The target is an ArnR1-like winged helix-turn-helix protein from Pyrobaculum: MARKRRRSRLEIVIDILETVKAECKPPTRIATEANLAYDRMVKILEALVARGLVRENAGTFCISAEGLKLLESYSQWKWLLDLLGV

The starting binder is an antibody Fv: VH: QVQLVQSGAEVRKPGASVTVSCKTSGYTSPGFGIVWVRQAPGQGLEWMGVIYSHIDEKYFAQKFKGRVTLTRDTSTSTVFMELSSLRSDDTAIYYCARHAFTNIFSLEDEEEIFWGQGTLVTVSS VL: DIVMTQSPLSLPVTPGEAASISCRSSQSLLFGDVPDDLDWYLQKPGQSPQLLIYLASNRYTGVPHRFSGSGSGTEFTLKISRVEAEDVGVYYCMQSLKPSTFGQGTKVEIK

This is the structural model for those sequences.
């Protein structure tokens, strides 16, 4: 069975950030809510923490100020990204 | 240039434990996983587990749960794999590999993977 | 754990011929709307493995275009359009749903 449409890496990053926007969450909940296999989510989460978009707190993960800025920017420009096919 | 340097060959008796180290030198993208893979003589590759540097997450193949411990020392950029309760069929070359994303926002996936040189562990009575 | 089954296990080829290696998973690797997390590795004699293909069809940096991957769900294929002498070694597929598992390997040799 072939997939019809795939999220871009950017869309996946945004979905992860959205899951941790309102509250910090453990990795298993992030994977479920972002609709990602655990291993793939963990690889991306590692990169997000290393780049300061997400921070760790006692085994849970929370959006950072920079992560919030990314979400706000994405929301403002999503219509253009969709038009350009990104 | 990125290099993964593993500790030297080990000989152990059944029932003992062994620890293999994997030290990373050189700069790559921040945020990475260290994967452990082994290969018994004349056999295929066997995935063992992974540890991530920033989120301190680790998980293992079912076969190795309870016997493999992964730890890290961030001050020396070194990961340690300990395999306990050794049996003769644990004789193998043990590899570490470092995986990271170069750009997590890319539409084209841009990954880095680098392998250690391998460490022979021999388990004999 | 997901079992990965490769076919053939041994593949003698003449230089310049095409080669095809299949890999079947014991359960679907489809997960949502993301690419199947299926990689292909080559281990040349006496060397550490090297990544060829990731996410079923993406060539890793520096991998020649004669290598291509395809497939989805439970059936995956690695093709080498024109085998060269440097392509000898053992080819492995690996799935990366948690936890990862390798196929048995396919030994490619020049006959």
């Amino acid at each position: 069975m072939a997939r019809k449409r795939r999220r871009s890496r950017l869309e996946i990053v945004i979905d992860i950030l959205e899951t941790v926007k309102a509250e910090c969450k453990p990795p298993t909940r992030i994977a479920t809510e972002a609709n990602l296999a655990y291993d793939r989510m963990v690889k991306i989460l590692e990169a997000l923490v290393a780049r300061g978009l997400v921070r760790e707190n006692a085994g849970t993960f929370c959006i950072s100020a920079e992560g919030l800025k990314l979400l706000e920017s994405y929301s403002q420009w999503k219509w253009l990204l969709d038009l350009l096919g990104v | 240039q990125v290099q993964l340097v593993q500790s030297g060959a080990e000989v152990r008796k059944p029932g003992a434990s062994v620890t293999v180290s994997c030290k990373t030198s050189g700069y790559t993208s921040p945020g990475f996983g260290i994967v452990w893979v082994r290969q018994a003589p004349g056999q295929g590759l066997e995935w063992m587990g992974v540890i991530y540097s920033h989120i301190d997450e680790k998980y293992f193949a079912q076969k190795f749960k309870g016997r493999v411990t992964l730890t890290r020392d961030t001050s020396t950029s070194t990961v340690f794999m300990e395999l306990s309760s050794l049996r003769s069929d644990d004789t193998a070359i043990y590899y570490c590999a470092r995986h990271a994303f170069t750009n997590i926002f890319s539409l084209e996936d841009e990954e880095e993977i680098f392998w250690g040189q391998g460490t022979l562990v021999t388990v004999s009575s | 754990d997901i079992v990965m089954t490769q076919s053939p296990l041994s593949l003698p080829v003449t230089p310049g011929e095409a080669a095809s290696i299949s890999c079947r998973s014991s359960q679907s690797l489809l997960f949502g709307d993301v690419p199947d997390d299926l990689d292909w590795y080559l281990q040349k004699p006496g060397q550490s493995p090297q990544l060829l293909i990731y996410l079923a069809s993406n060539r890793y940096t520096g991998v020649p275009h004669r290598f291509s991957g395809s497939g989805s769900g439970t059936e995956f294929t690695l093709k080498i359009s024109r085998v060269e002498a440097e392509d000898v070694g053992v080819y492995y597929c690996m799935q990366s749903l948690k936890p990862s598992t390798f196929g048995q390997g396919t030994k490619v040799e020049i006959k």

Binder residues are marked HC (heavy chain) or LC (light chain) and numbered sequentially along each chain; unmarked residues belong to the target. The site centers on the helix from Tyr38 to Arg51. CDR-H2 lies against Val42 and Glu46, CDR-H3 reaches Arg9 and a hydrophobic patch around Leu10, Val13 and Leu48, and CDR-L1 meets the basic loop containing Arg6 and Arg7.

All structures and changes in binding here come from computation, not experiment. Each variant is made from the baseline, the best design so far.

The first variant swaps HC Phe101 to Tyr, HC Asp109 to Asn, LC Leu30 to Arg and LC Leu97 to Ile. Predicted binding is greatly reduced. In the baseline, both HC residues touch Arg9, the aspartate through a salt bridge. Losing that charge may matter, but the variant has no reliable pose to inspect.

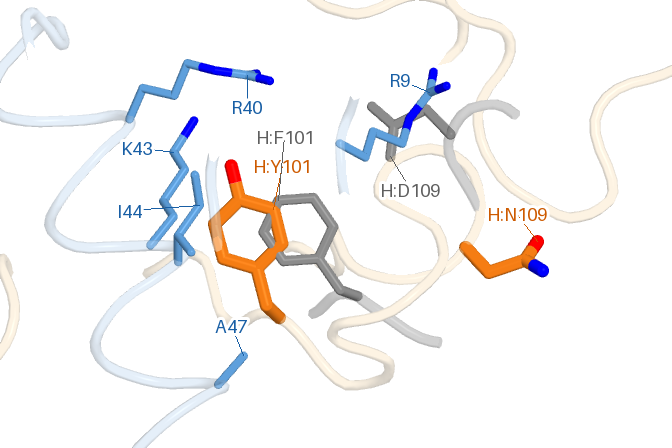
HC Phe101 to Tyr and HC Asp109 to Asn near Arg9 and Lys43, with old side chains gray, new ones orange and target residues blue. These views use one predicted model apiece and draw its polar contacts as dashes; the text goes by what most predictions agree on, which may be fewer bonds.

Swapping HC Phe32 to Trp, HC Phe101 to Leu and LC Pro35 to Val is strongly disfavored by the calculation. Leucine may cover Arg9, Lys43 and Ile44 less well than the ring, and valine may loosen CDR-L1 beside Arg6. The new contacts are uncertain.

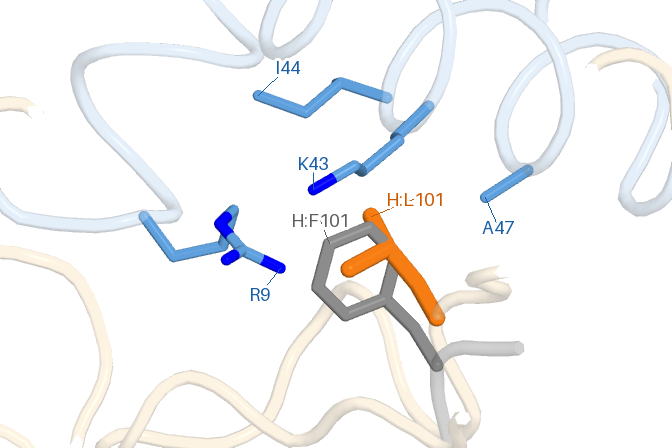
HC Phe101 to Leu beside Arg9, Lys43 and Ile44.

With HC Tyr52 to Arg, HC Ile104 to Val, HC Phe105 to Arg and HC Ser106 to Gly, predicted binding is sharply reduced. No clear arrangement emerges. One arginine replaces a ring beside positive Lys43, the other a ring among Leu10, Val13, Leu53 and Leu70; both seem poor places for positive charge.

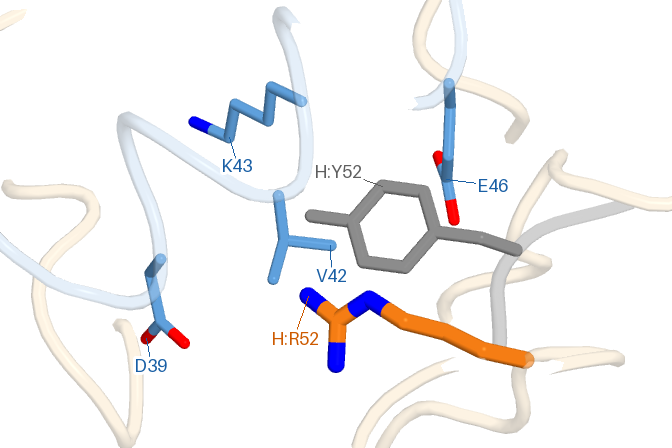
HC Tyr52 to Arg beside Val42, Lys43 and Glu46.

Next come HC Phe32 to Tyr, LC Asp33 to Asn, LC Val34 to Gly and LC Lys98 to Ser, which the calculation strongly disfavors. HC Tyr32 keeps the backbone hydrogen bond to Glu46, and LC Ser98 still meets Asp39, though not Tyr38. LC Asn33 rests against Lys4 and Arg7 without the former salt bridge or backbone bond, while LC Gly34 loses Arg40. A looser CDR-L1 is a plausible cause.

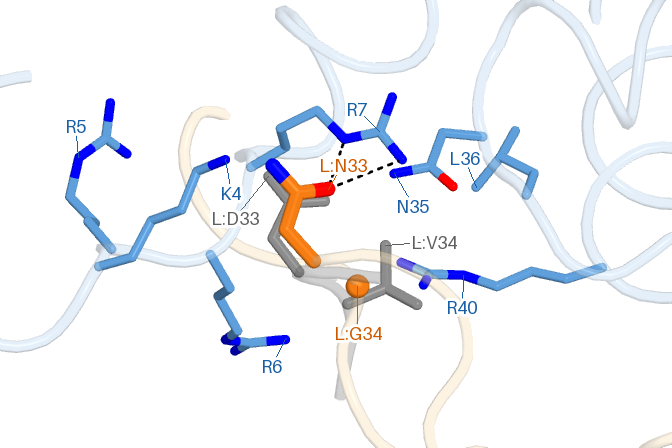
LC Asp33 to Asn and LC Val34 to Gly near Lys4, Arg7 and Arg40.

Combining HC Ile55 to Glu, HC Tyr59 to Ala, LC Leu55 to Asn and LC Leu97 to Tyr greatly reduces predicted binding. The variant cannot be placed reliably. Glutamate probably suits the isoleucine's site poorly, among nonpolar Val42, Leu45, Val49 and Phe61 and acidic Glu46. Alanine also removes the ring lying against Tyr38 and Asp39.

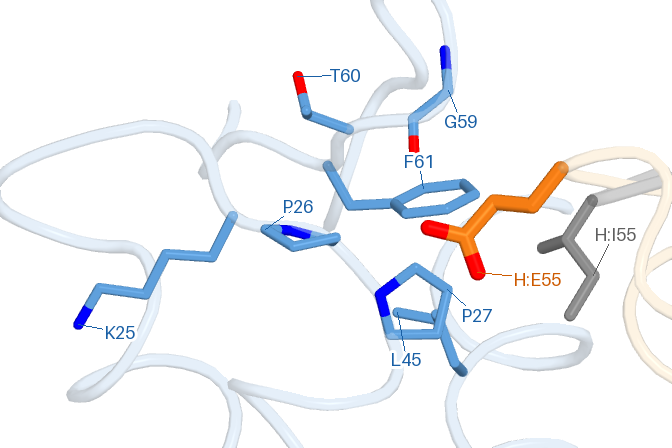
HC Ile55 to Glu, overlaid on the baseline pose near Leu45 and Phe61.

A variant carrying HC Asn103 to Asp, HC Phe105 to Asp and LC Asp33 to Tyr is heavily disfavored by the calculation. Its pose is unresolved, but likely costs include an acid facing the hydrophobic patch and the loss of the charge paired with Arg7.

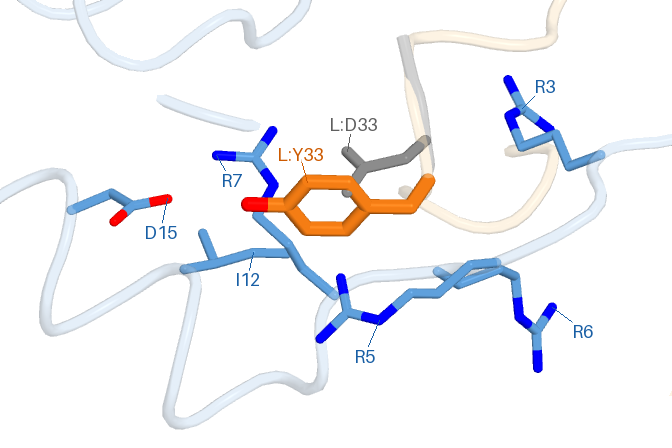
LC Asp33 to Tyr, overlaid on the baseline pose near Arg5, Arg6 and Arg7.

After swapping HC Leu107 to Val, LC Phe31 to Ala and LC Asp33 to Pro, predicted binding is much reduced. The old residues touch Val86, the Asn35 to Ala37 loop, and Arg7, respectively. Smaller side chains may lose packing, and proline, lacking a backbone NH, may disturb the pairing with Arg7. No dependable structure confirms this.

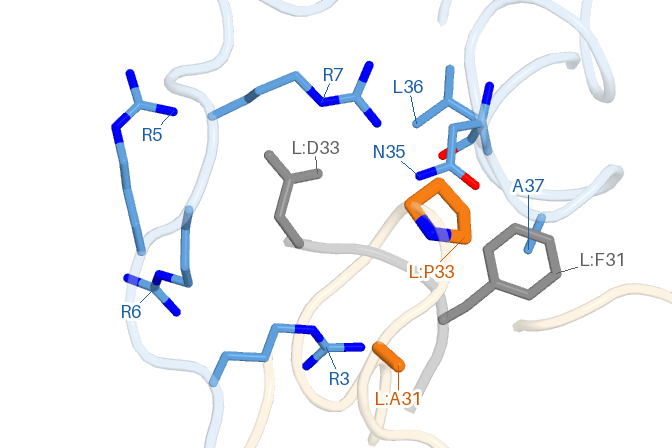
LC Asp33 to Pro and LC Phe31 to Ala, overlaid on the baseline pose near Arg7 and Leu36.

The set HC Asn103 to Gly, HC Ile104 to Val, HC Phe105 to Tyr and LC Asp37 to Ile is strongly disfavored by the calculation. The CDR-H3 tip gains flexibility, loses bulk beside Leu48 and brings a hydroxyl toward nonpolar residues. Any of these could hurt, and the geometry is too uncertain to choose.

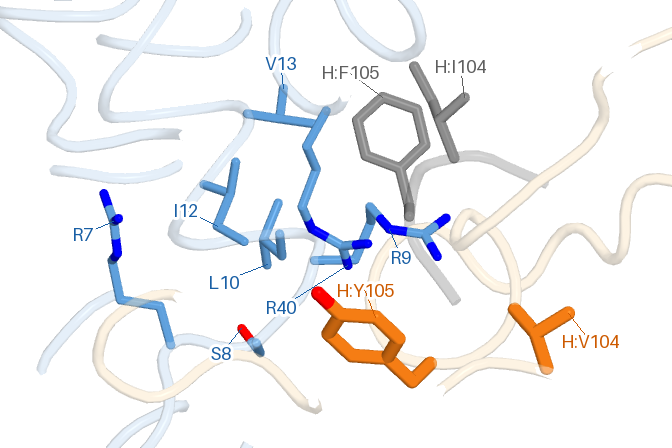
HC Phe105 to Tyr and HC Ile104 to Val, overlaid on the baseline pose near Leu10 and Val13.

Together, HC Gly31 to Ser, HC Tyr52 to Trp, HC Asp109 to Asn and LC Phe31 to Pro reduce predicted binding sharply. Tryptophan may crowd the helix at Val42 and Lys43, while the acid for Arg9 and the ring against Leu36 are both removed. Where this variant sits is unclear.

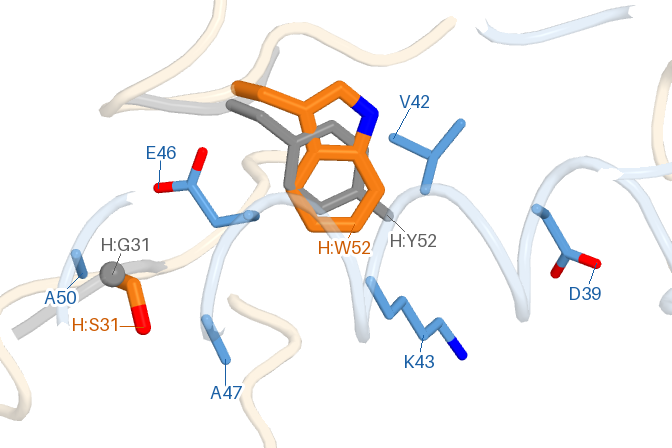
HC Tyr52 to Trp and HC Gly31 to Ser near Lys43, Glu46 and Ala50.

For HC Tyr52 to Leu, HC Ile104 to Lys and LC Ser96 to Asn, predicted binding is greatly reduced. There is no trustworthy pose, but lysine looks ill-suited beside Leu48 and positive Arg51, and leucine gives up the broad ring against the helix.

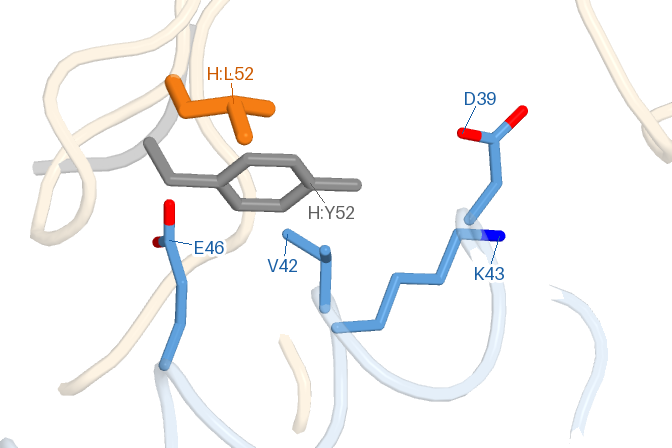
HC Tyr52 to Leu beside Val42, Lys43 and Glu46.

Still built on the starting design, the next variant swaps HC Phe32 to Tyr, HC Ile104 to Leu and LC Asp33 to Asn. Predicted binding is improved, and this becomes the baseline. HC Leu104 keeps Ala47, Leu48 and Arg51 and adds Val13, perhaps because it branches farther from the backbone. LC Asn33 loses the Arg7 salt bridge but keeps the backbone pairing and bonds to the Arg5 backbone, while LC Gly32 and LC Val34 gain contacts with Arg7. HC Tyr32 still bonds to Glu46, though HC Ile55 loses Val42 and Leu45. Two of these swaps also appear in the fourth variant, so a disfavored combination need not rule out its members.

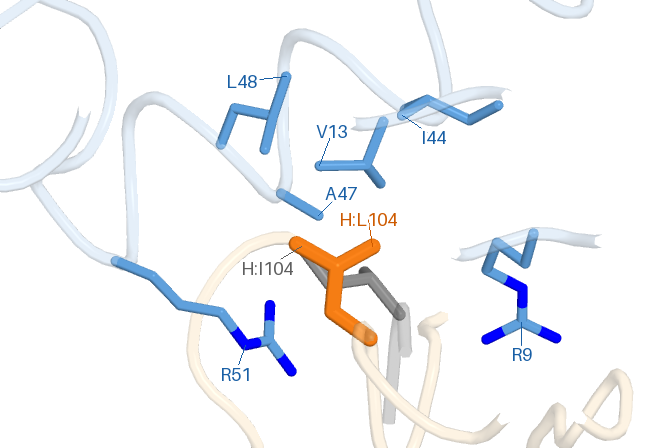
HC Ile104 to Leu among Val13, Ala47, Leu48 and Arg51.

Adding HC Gly33 to Tyr, HC Ser53 to Pro, HC His54 to Ala and HC Glu57 to Arg is favored by the calculation, and all four join the baseline. HC Tyr33 lies against Lys43, where glycine made no lasting contact. HC Arg57 bonds to the Gly59 backbone, replacing the glutamate's bond to Tyr38. HC Pro53 only grazes Glu46, whereas HC Ala54 keeps a backbone bond to it and touches Val49 and Ala50. HC Ile55 regains Val42 and Leu45. The serine and histidine side-chain bonds to Glu46 disappear, as do CDR-H1 backbone bonds to Glu46 and Arg51, suggesting that better packing can outweigh lost hydrogen bonds.

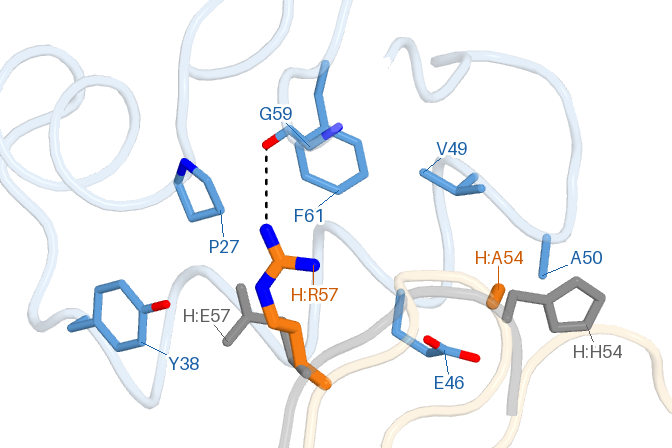
HC His54 to Ala and HC Glu57 to Arg near Glu46, Val49 and Gly59.

Swapping HC Ile55 to Met, HC Arg57 to Thr, HC Glu110 to Ile and LC Lys98 to Arg leaves predicted binding greatly reduced. HC Met55 trades packing against Val49 for Glu46, and HC Thr57 no longer reaches Gly59. The other two positions only brush the target before and after, which points tentatively to CDR-H2.

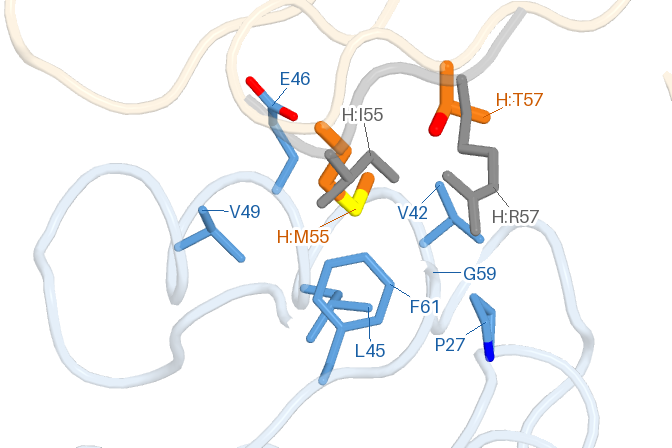
HC Ile55 to Met and HC Arg57 to Thr near Val49, Gly59 and Phe61.

The variant with HC Tyr52 to Phe, LC Gly32 to Ser and LC Asp36 to Pro is disfavored by the calculation. HC Phe52 keeps the tyrosine's contacts, so CDR-L1 is the likelier cause. LC Ser32 bonds to Asn35 instead of Arg7, LC Pro36 loses the salt bridge to Arg6, and LC Asn33 loses its hydrogen bonds to Arg5 and Arg7.

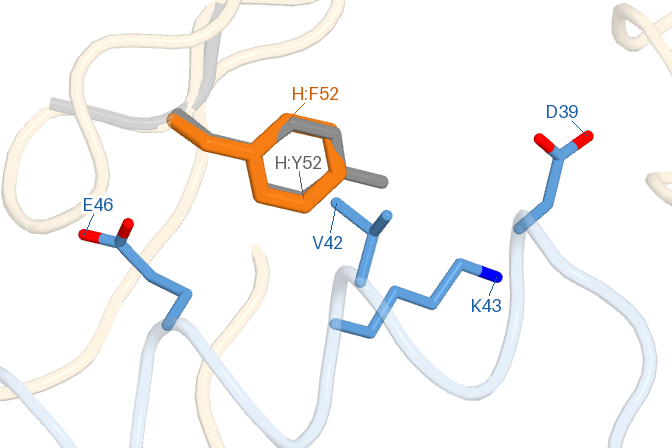
HC Tyr52 to Phe beside Val42, Lys43 and Glu46.

With HC Ser106 to Gly, HC Glu111 to Gln, LC Val34 to Ile and LC Leu97 to Met, predicted binding is reduced. LC Ile34 keeps Arg40 and gains Leu36 but leaves Arg6, Arg7 and Ile12, perhaps because its extra carbon fits poorly. LC Met97 also loses Ala37, and HC Phe101 shifts off Arg9 and Lys43, so the cost may be shared.

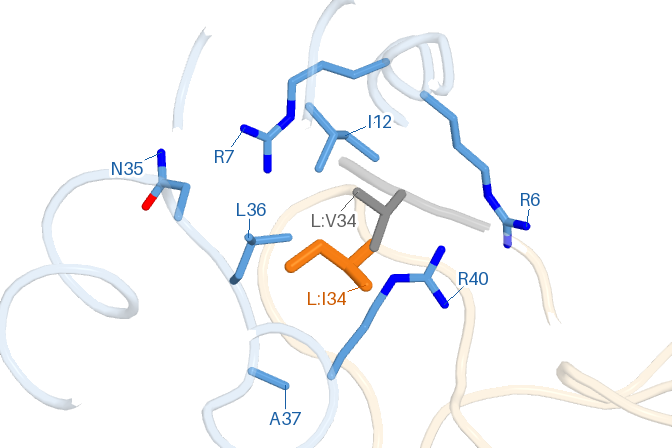
LC Val34 to Ile near Arg7, Ile12, Leu36 and Arg40.

Combining HC Phe101 to Tyr, HC Phe105 to Asp, HC Asp109 to Asn and LC Pro35 to Gly is strongly disfavored by the calculation. HC Tyr101 loses Ala47 and Arg51, HC Asp105 leaves Leu10 and Leu70, and HC Asn109 cannot form the Arg9 salt bridge. LC Gly35 scarcely reaches Arg6, and LC Asp37 loses its salt bridge to Lys43. Packing and charge pairing appear to suffer together.

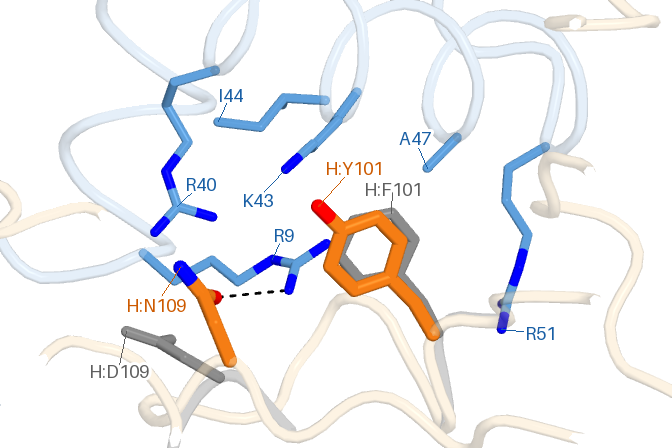
HC Phe101 to Tyr and HC Asp109 to Asn near Arg9, Ala47 and Arg51.

The best design carries the swaps of the eleventh and twelfth variants, with a confidently modelled interface and predicted binding greatly improved over the start: VH: QVQLVQSGAEVRKPGASVTVSCKTSGYTSPGYYIVWVRQAPGQGLEWMGVIYPAIDRKYFAQKFKGRVTLTRDTSTSTVFMELSSLRSDDTAIYYCARHAFTNLFSLEDEEEIFWGQGTLVTVSS VL: DIVMTQSPLSLPVTPGEAASISCRSSQSLLFGNVPDDLDWYLQKPGQSPQLLIYLASNRYTGVPHRFSGSGSGTEFTLKISRVEAEDVGVYYCMQSLKPSTFGQGTKVEIK

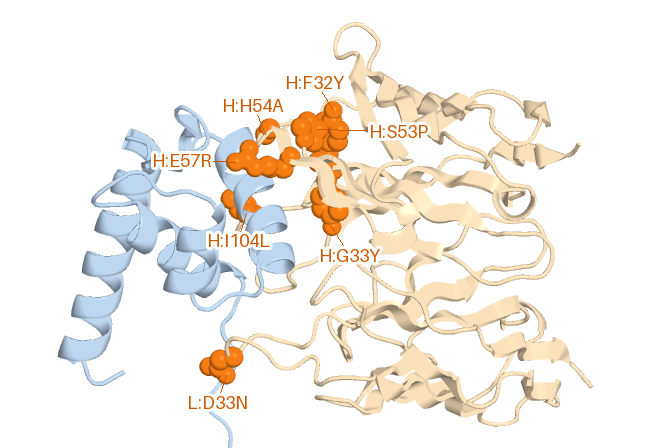
The final complex, with the target pale blue, the binder pale orange and side chains that differ from the start as orange spheres.

Because swaps always come in groups, the preference at each position is an inference. At the hydrophobic patch, the predictions favor nonpolar HC Leu104 and HC Phe105, flanked by HC Phe101 and an acid, HC Asp109, for Arg9. Along the central helix they favor rings at HC 33, 52 and 59, compact HC Pro53 and HC Ala54, branched HC Ile55, and a long donor, HC Arg57, reaching Gly59.

Around the basic loop, they favor a CDR-L1 that keeps its shape and hydrogen bonds through LC Gly32, LC Asn33, LC Val34 and LC Pro35. LC Phe31 covers Leu36, and acids at LC 36 and 37 pair with Arg6 and Lys43. The predictions argue against charge at HC 55, 104 or 105, against neutralizing the partners of Arg6 and Arg9, and against new glycines or prolines in CDR-L1.